# Antibody Fv design against an AlpA family transcriptional regulator from Sutterellaceae

Target sequence: MLKEKMMSNERISGVQAVRLIPAKTVARILNINVRTVWKFMQNKPNFPQPLKRFPRYTRWNEADILNWRDTPQI

Starting Fv, with each chain numbered sequentially: VH: QVQLVESGPALVKPTQTLTLTCSFSGFSLNNFFTFPSWIRQPPGKALEWLALIYAGDLSDYSSSLKTRLTISKDTSKSQVVLTMTNMDPVDTATYYCARNRWDPDAEVDGIDLWGRGTLVTVSS VL: QPVLTQPPSASGTPGQRVTISCSGSSSFIDVEIESWYQQVPGTAPKLLIYGDDLRHSGVPDRFSGSKSATSASLAISGLQSEDEADYYCAAVDPSSTADRVFGGGTKLTVL

Structure prediction before any mutation:
């Protein structure tokens, strides 16, 4: 009972406010060129898709990028 | 070769609707980094941006003219169309079809290709 | 609506260096200049500089750009008679849905 509540709270506390990051920040997190971020968006399967569909104001959810980085590729 | 050609020239009366067509060759209207655009220039005055259209269905319009403007594209015809309602003599200008292009390294766009322009005259 | 302020005119003699300034502001936010255009009278404009200092393909290296947080400059070294033209800076309004804004233009005269 108490351990399940603590585990549940950890999952809830892992949910953060959405942080929207530009392509340059995605590039820094992934240690790649910003051009490659745009190529991944267009061509790489399962790469996180941005919240906007035009370049200047394209933003990614930071948590999605971090999760993608840390997920083993099969 | 890469070209943009505006329709016209045009003579319209006040309150009428202007329709301008830009014919594109040498590049795709479906390119994510390429945004067909319209800019105008009244005689002897500065450039004024009007609208652009992205590879998808999204468009951006000049805030001051948004209610009078519609931009659309026909990818199969390689054409972009600008419609401007309720024309007035102050709208007399050269209208340019142009191409904004996003540089993915610099993360900025610029208008790297301009048509020759077409004169639109609004008079009674 | 942001305003991009340019001097209305500039002049120089052949071989000199001329600088054209541009500063962007609105009532609430400073506007960042992102590009420069040349318009020879009677012709369409063409792109010279974009971003901080990148020259568009085919633009001579005597054209250069520089930029700070609130202003930008276009410099023309080794001034030539064909440089006589109108020059426009441009920016994107950060407070709107992406308005592109041009400066009022600078008429460059080569004496």
């Amino acid at each position: 009972m108490l351990k399940e509540k603590m585990m549940s709270n950890e999952r809830i506390s892992g949910v953060q406010a959405v942080r929207l990051i530009p392509a340059k920040t995605v590039a820094r997190i992934l240690n790649i060129n910003v051009r490659t971020v745009w190529k991944f968006m267009q061509n790489k399967p399962n790469f996180p898709q941005p919240l906007k569909r035009f370049p200047r104001y394209t933003r990614w959810n930071e948590a999605d990028i971090l999760n993608w980085r840390d997920t083993p590729q099969i | 070769q890469v070209q943009l050609v505006e329709s016209g020239p045009a003579l319209v009366k006040p309150t009428q609707t202007l329709t301008l067509t830009c014919s594109f060759s040498g590049f795709s209207l479906n390119n994510f980094f390429t945004f067909p655009s319209w800019i105008r220039q009244p005689p002897g005055k500065a450039l004024e941006w009007l609208a652009l259209i992205y590879a998808g269905d999204l468009s951006d319009y000049s805030s001051s003219l948004k209610t009078r403007l519609t931009i659309s594209k026909d990818t199969s015809k390689s054409q972009v169309v600008l419609t401007m309602t309720n024309m007035d003599p102050v709208d007399t200008a050269t209208y340019y079809c142009a191409r904004n292009r996003w540089d993915p390294d610099a993360e900025v766009d610029g208008i790297d290709l301009w048509g020759r322009g077409t004169l639109v005259t609004v008079s009674s | 609506q942001p305003v991009l302020t340019q001097p209305p005119s500039a002049s120089g003699t052949p071989g000199q260096r001329v600088t054209i300034s541009c500063s962007g502001s609105s009532s609430f936010i400073d506007v960042e200049i992102e590009s420069w255009y040349q318009q020879v009278p009677g012709t369409a404009p063409k792109l010279l500089i974009y971003g901080d200092d990148l020259r568009h393909s085919g633009v001579p290296d005597r054209f250069s750009g520089s930029k700070s947080a609130t202003s930008a400059s276009l410099a023309i070294s080794g001034l030539q008679s064909e440089d006589e033209a109108d020059y426009y800076c441009a920016a994107v309004d950060p407070s709107s849905t992406a308005d592109r804004v041009f400066g009022g233009g600078t008429k460059l005269t080569v004496l």

All structures and effects on binding were computed, based on how a structure prediction model judged the interface, and none was measured.

## Heavy Leu58→Phe + heavy Asp105→Pro + light Glu34→Gly

In the starting design, the first reference, heavy Leu58 lay against target Phe54, while heavy Asp105 and light Glu34 formed salt bridges with target Arg35 and Arg56, respectively. Predicted binding was weaker for the mutant. It could not be placed reliably on the target, but removing acidic partners of the arginines was a plausible cost.

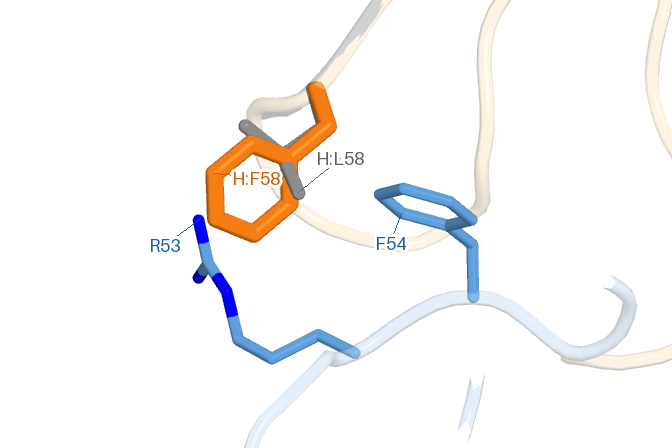
Heavy Leu58→Phe is overlaid on the reference pose near target Arg53 and Phe54, with the old side chain gray, the new one orange and the target residues blue. Throughout, dashed lines are the polar contacts of just the one model drawn; only those that persist from model to model count as bonds in the text.

## Heavy Phe32→Leu + heavy Val108→Thr + light Ala98→Ser

Heavy Phe32 touched target Trp38, Met41, Arg53, Phe54 and Pro55. Heavy Val108 grazed target Arg56, and light Ala98 rested on target Tyr57. This mutant was expected to be a weaker binder. Its pose was uncertain, although leucine may have covered that broad patch less well than a ring.

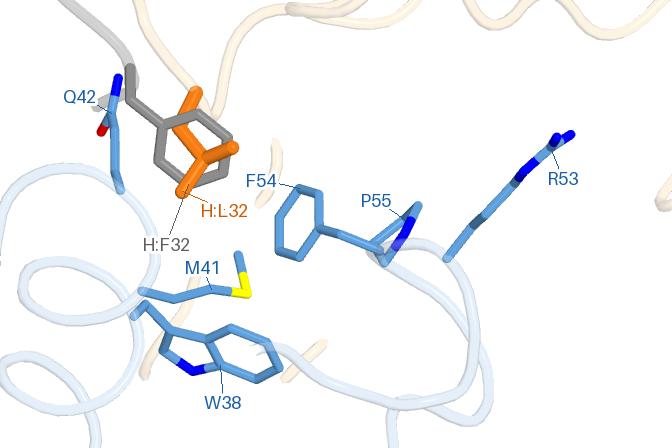
Heavy Phe32→Leu is shown among target Trp38, Met41, Arg53, Phe54 and Pro55.

## Heavy Phe33→Arg + heavy Phe35→Pro + heavy Tyr54→Lys

Heavy Phe33, Phe35 and Tyr54 met target Trp38, Pro55 and Phe54, respectively. Predicted binding became much weaker, and no dependable pose emerged. Positive charges probably suited these nonpolar contacts poorly, especially on an already basic surface, and proline may have distorted the backbone.

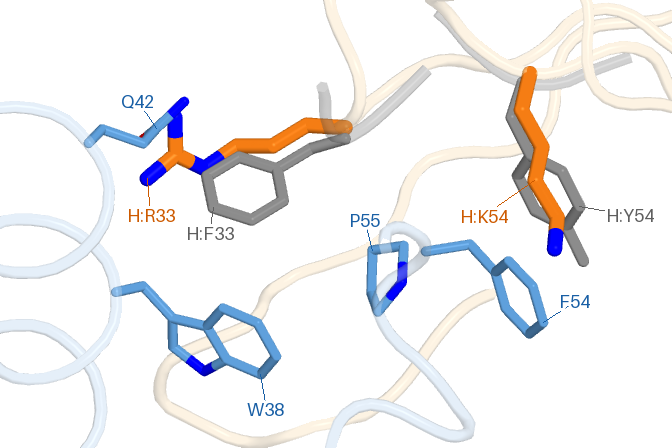
Heavy Phe33→Arg + heavy Tyr54→Lys are overlaid on the reference pose beside target Trp38, Gln42, Phe54 and Pro55.

## Heavy Phe33→Gln + heavy Tyr54→Trp + heavy Pro104→Ala

Heavy Phe33 and Pro104 both contacted target Trp38, with the proline also reaching target Arg35, and heavy Tyr54 sat against target Phe54. The result was weaker predicted binding. With the geometry unresolved, thinner packing around target Trp38 and crowding by the new tryptophan both remained possible causes.

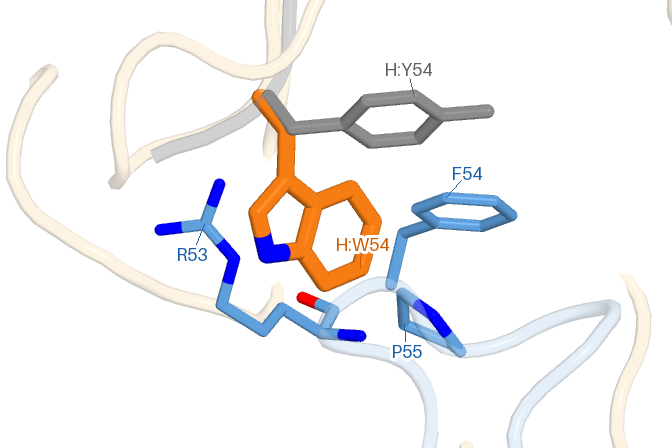
Heavy Tyr54→Trp is superimposed on the reference pose by target Arg53, Phe54 and Pro55.

## Heavy Phe35→Asn + light Arg100→Ser

Heavy Phe35 leaned on target Pro55, and light Arg100 held a positive charge close to target Arg56. The mutant was predicted to bind more weakly and had no well-defined pose. Any relief of charge repulsion may have been outweighed by the loss of the aromatic ring.

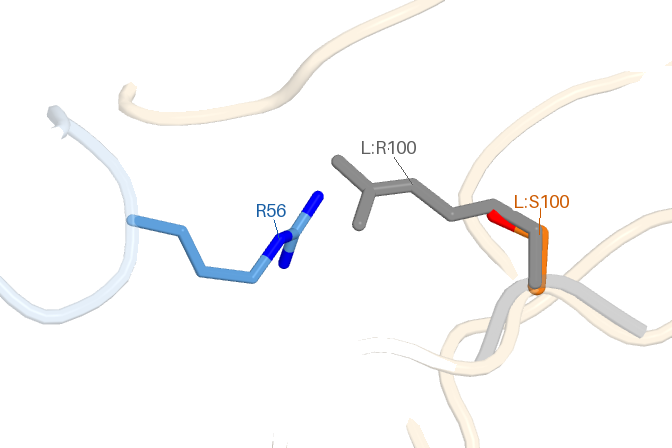
Light Arg100→Ser is overlaid on the reference pose next to target Arg56.

## Heavy Thr34→Val + heavy Phe35→Tyr + heavy Trp102→Phe

Heavy Thr34 had no consistent target contact, heavy Phe35 touched target Pro55, and heavy Trp102 spanned target Pro55 and Arg56. Predicted binding was weaker. The new contacts could not be established, but phenylalanine may have been too small to stand in for tryptophan.

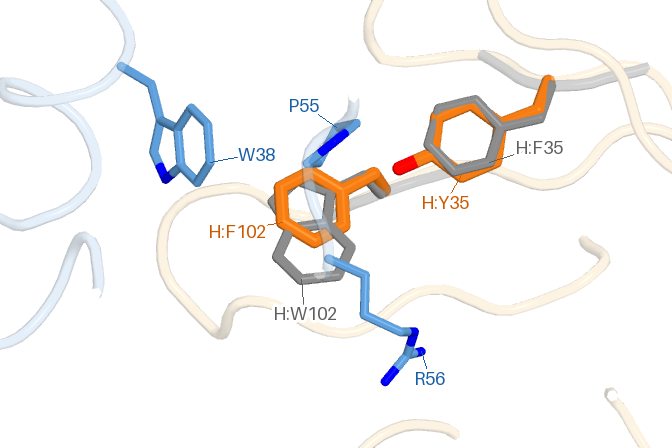
Heavy Trp102→Phe + heavy Phe35→Tyr are set onto the reference pose with target Trp38, Pro55 and Arg56.

## Heavy Phe32→Gln + heavy Leu58→Pro

Heavy Phe32 reached from the target helix bearing Trp38 to the segment around Phe54, which heavy Leu58 also touched. A much weaker binder was expected, and its placement was unreliable. Glutamine probably gave up nonpolar packing, while proline may have strained CDR-H2.

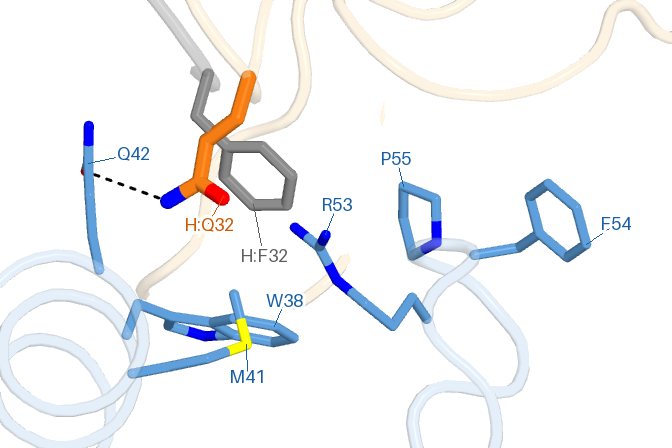
Heavy Phe32→Gln is drawn with target Trp38, Met41, Arg53, Phe54 and Pro55.

## Heavy Phe33→His + heavy Tyr54→Met

The rings of heavy Phe33 and Tyr54 lay against target Trp38 and Phe54, respectively. Predicted binding was far weaker. No trustworthy pose was available, but the result suggested that a smaller polar ring and a flexible chain together could not reproduce this aromatic packing.

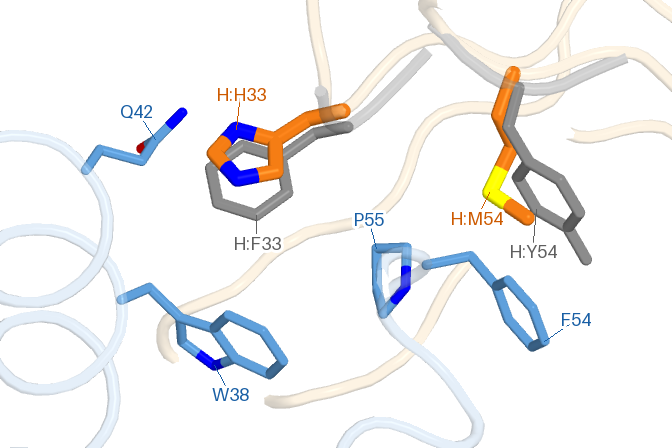
Heavy Phe33→His + heavy Tyr54→Met are overlaid on the reference pose near target Trp38, Gln42, Phe54 and Pro55.

## Heavy Phe35→Tyr + heavy Asp60→Phe + heavy Asp105→Glu

Heavy Phe35 contacted target Pro55, heavy Asp60 had no stable partner on the target, and heavy Asp105 lay along target Arg35 in a salt bridge. Predicted binding was stronger, and this mutant became the reference.

Heavy Tyr35 kept the proline contact, heavy Glu105 kept the salt bridge, and heavy Phe60 reached target Phe54. The pose shifted, so that heavy Phe32 left target Trp38 and Met41 and met Lys52, heavy Phe33 gained target Gln42, and heavy Tyr54 gained target Pro55. The added aromatic packing may have helped, although no replacement was tested alone.

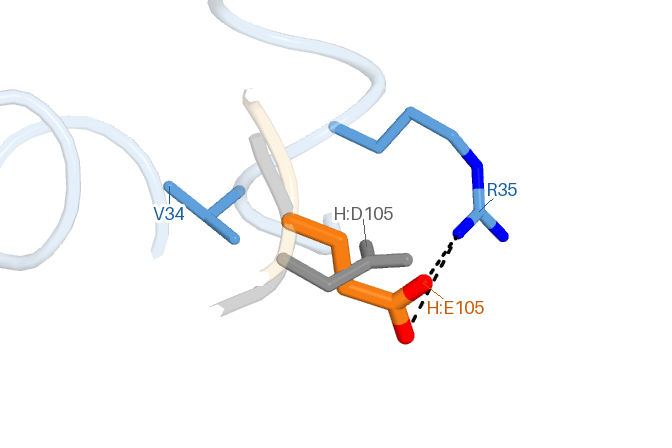
Heavy Asp105→Glu is shown beside target Val34 and Arg35.

## Heavy Phe33→Met + heavy Trp102→Thr + heavy Pro104→Thr

All of the old residues touched target Trp38, to which heavy Pro104 also made a backbone hydrogen bond. Heavy Phe33 additionally met target Gln42, and heavy Trp102 met target Pro55 and Arg56. The mutant was expected to be a much weaker binder. Its pose was unresolved, but stripping the rings from around target Trp38 was a likely reason.

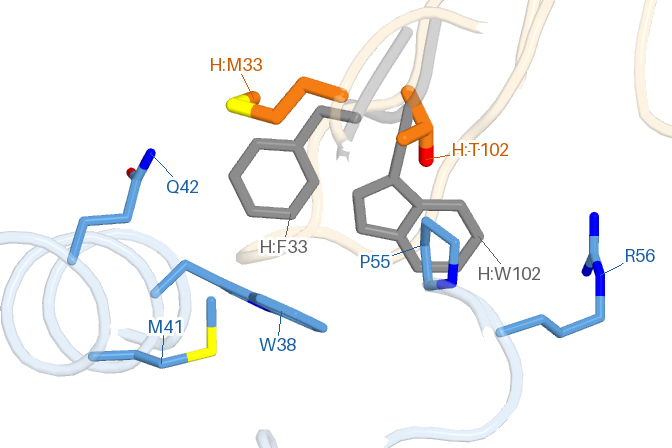
Heavy Phe33→Met + heavy Trp102→Thr are superimposed on the reference pose among target Trp38, Met41, Gln42, Pro55 and Arg56.

## Heavy Pro104→Met + light Pro94→Asp

Heavy Pro104 engaged target Trp38 through packing and its backbone hydrogen bond, whereas light Pro94 made no lasting target contact. Predicted binding was much stronger, and both replacements entered the reference.

Heavy Met104 kept the hydrogen bond and stretched across target Arg35, Trp38 and Lys39. A long, flexible nonpolar chain plausibly fitted the tryptophan ring and the aliphatic stems of its basic neighbours on the helix. Light Asp94 only brushed target Arg56, though its negative charge may also have contributed.

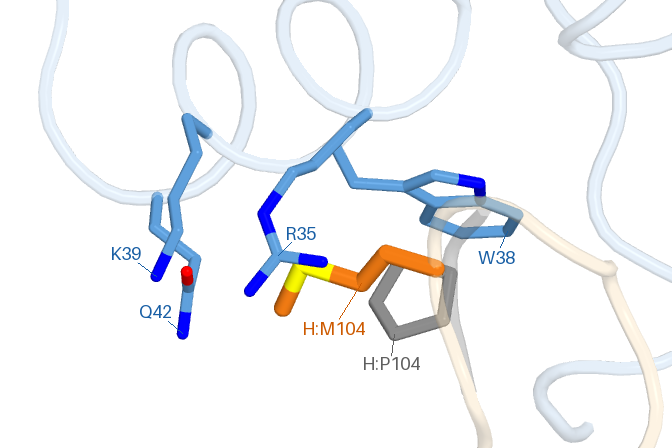
Heavy Pro104→Met is drawn with target Arg35, Trp38, Lys39 and Gln42.

## Heavy Tyr54→His + heavy Leu58→Ile + heavy Asp109→Gly

Heavy Tyr54 covered target Phe54 and Pro55, heavy Leu58 touched target Arg53 and Phe54, and heavy Asp109 formed a salt bridge with target Arg56. This combination weakened predicted binding.

Heavy His54 retained the tyrosine's partners, but heavy Ile58 kept only target Phe54, and heavy Gly109 lost contact. Elsewhere, heavy Phe32 traded target Lys52 for Trp38, heavy Tyr35 traded target Pro55 for Phe54, and heavy Glu107 lost a hydrogen bond to target Trp38. The rearranged packing apparently did not make up for the missing polar interactions.

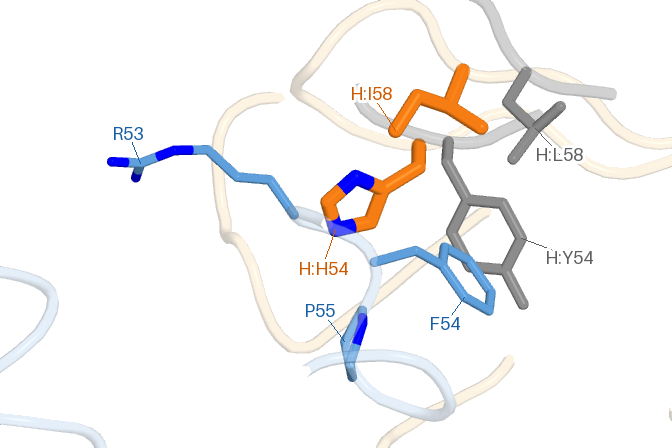
Heavy Tyr54→His + heavy Leu58→Ile appear beside target Arg53, Phe54 and Pro55.

## Heavy Tyr35→Phe + heavy Asp109→Thr

Heavy Tyr35 rested on target Pro55, and heavy Asp109 paired with target Arg56. Predicted binding was far weaker, with no reliable placement. Loss of the charge pair was a plausible cause, but its effect could not be separated from that of removing the tyrosine hydroxyl.

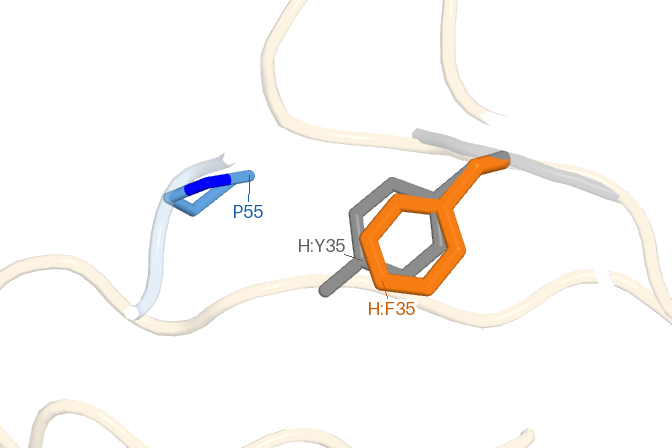
Heavy Tyr35→Phe is overlaid on the reference pose at target Pro55.

## Heavy Phe33→Tyr + heavy Tyr54→Gln

Heavy Phe33 nestled against target Trp38, Met41 and Gln42, while heavy Tyr54 lay on target Phe54 and Pro55. The mutant was expected to bind much more weakly. Its contacts were uncertain, but the added hydroxyl may have fitted poorly against the helix, and glutamine offered no aromatic face.

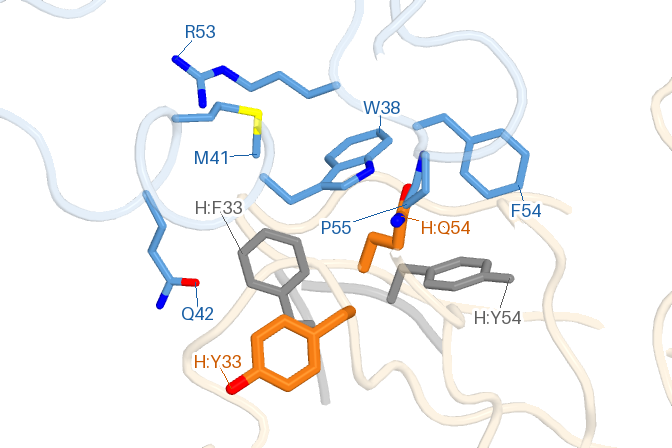
Heavy Tyr54→Gln + heavy Phe33→Tyr are shown with target Trp38, Met41, Gln42, Phe54 and Pro55.

## Heavy Tyr54→Gln + heavy Trp102→Phe + heavy Asp109→Leu

Heavy Tyr54 touched target Phe54 and Pro55, heavy Trp102 spanned target Trp38, Pro55 and Arg56, and heavy Asp109 paired with that arginine. Much weaker binding was predicted.

Heavy Gln54 merely skimmed the target, and neither heavy Phe102 nor Leu109 held target Arg56. The pose moved, and heavy Phe32 lost target Lys52, Phe54 and Pro55. New contacts, including a salt bridge from light Glu32 to target Arg56, seemed insufficient to offset the looser grip on this segment.

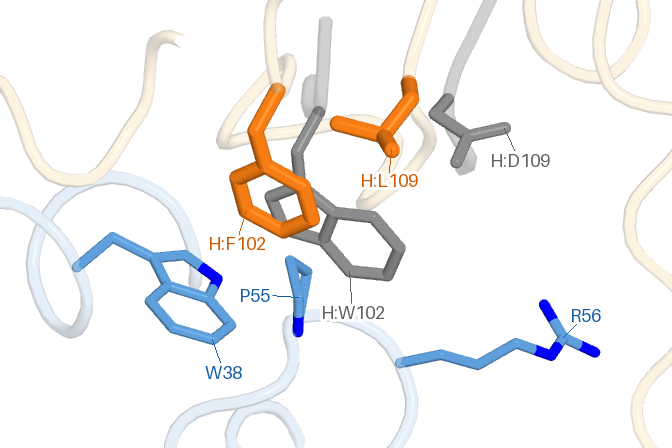
Heavy Trp102→Phe + heavy Asp109→Leu are drawn near target Trp38, Pro55 and Arg56.

## Heavy Phe60→Tyr + heavy Glu107→Asn + light Thr97→Val

Heavy Phe60 lay against target Phe54, which light Thr97 only grazed. Heavy Glu107 touched target Lys24 and Val34 and hydrogen-bonded to target Trp38. The mutant was expected to be a stronger binder and became the reference.

Heavy Tyr60 kept its packing and added a hydrogen bond to target Arg53, light Val97 settled against target Phe54 and Tyr57, and heavy Asn107 preserved the glutamate's contacts. Heavy Phe33 also gained target Pro55, while heavy Met104 lost its backbone hydrogen bond. The new polar link and the extra nonpolar packing may both have helped.

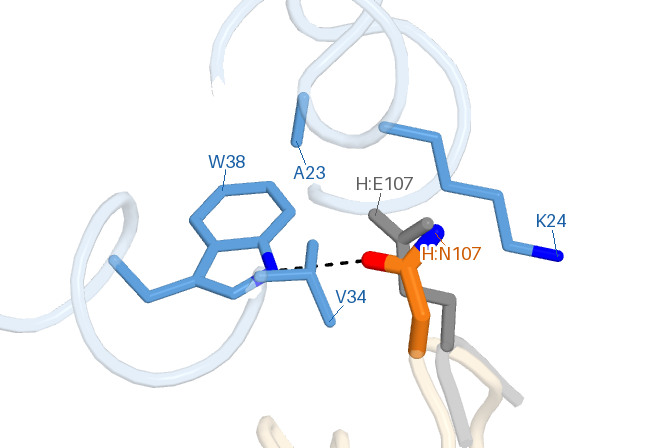
Heavy Glu107→Asn is shown with target Ala23, Lys24, Val34 and Trp38.

## The resulting design

That last reference was the best design, with a confidently modelled interface and much stronger predicted binding than the start. It carried heavy Phe35→Tyr + Asp60→Tyr + Pro104→Met + Asp105→Glu + Glu107→Asn and light Pro94→Asp + Thr97→Val.

Final Fv: VH: QVQLVESGPALVKPTQTLTLTCSFSGFSLNNFFTYPSWIRQPPGKALEWLALIYAGDLSYYSSSLKTRLTISKDTSKSQVVLTMTNMDPVDTATYYCARNRWDMEANVDGIDLWGRGTLVTVSS VL: QPVLTQPPSASGTPGQRVTISCSGSSSFIDVEIESWYQQVPGTAPKLLIYGDDLRHSGVPDRFSGSKSATSASLAISGLQSEDEADYYCAAVDDSSVADRVFGGGTKLTVL

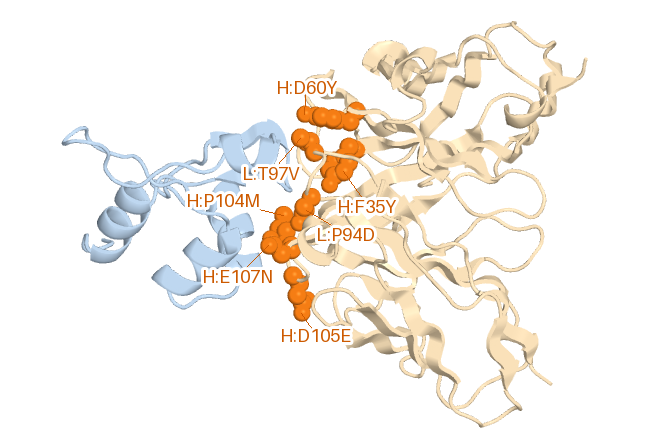
The whole final complex shows the target in pale blue and the binder in pale orange, with side chains that differ from the start as orange spheres.

## What this target wanted from a binder

The predictions favored an aromatic surface around target Trp38, Phe54 and Pro55, supplied by heavy Phe32, Phe33, Tyr35, Tyr54 and Trp102. They also favored extending it with a long nonpolar chain at heavy 104, a hydrogen-bonding ring at heavy 60 and a small hydrophobic residue at light 97. At heavy 107, a neutral amide sufficed.

Acidic residues near the target's arginines appeared useful too. Light Glu34 still paired with target Arg56 in the final model. The salt bridges of heavy Glu105 and Asp109 were not among that model's contacts, yet every mutant that removed an acid from any of these positions had weaker predicted binding.

Because replacements always came in groups, these preferences remained inferences. The predictions disfavored combinations that removed those acids, introduced proline at contact positions, or replaced the aromatic residues at heavy 32, 33, 54 or 102, even with other rings.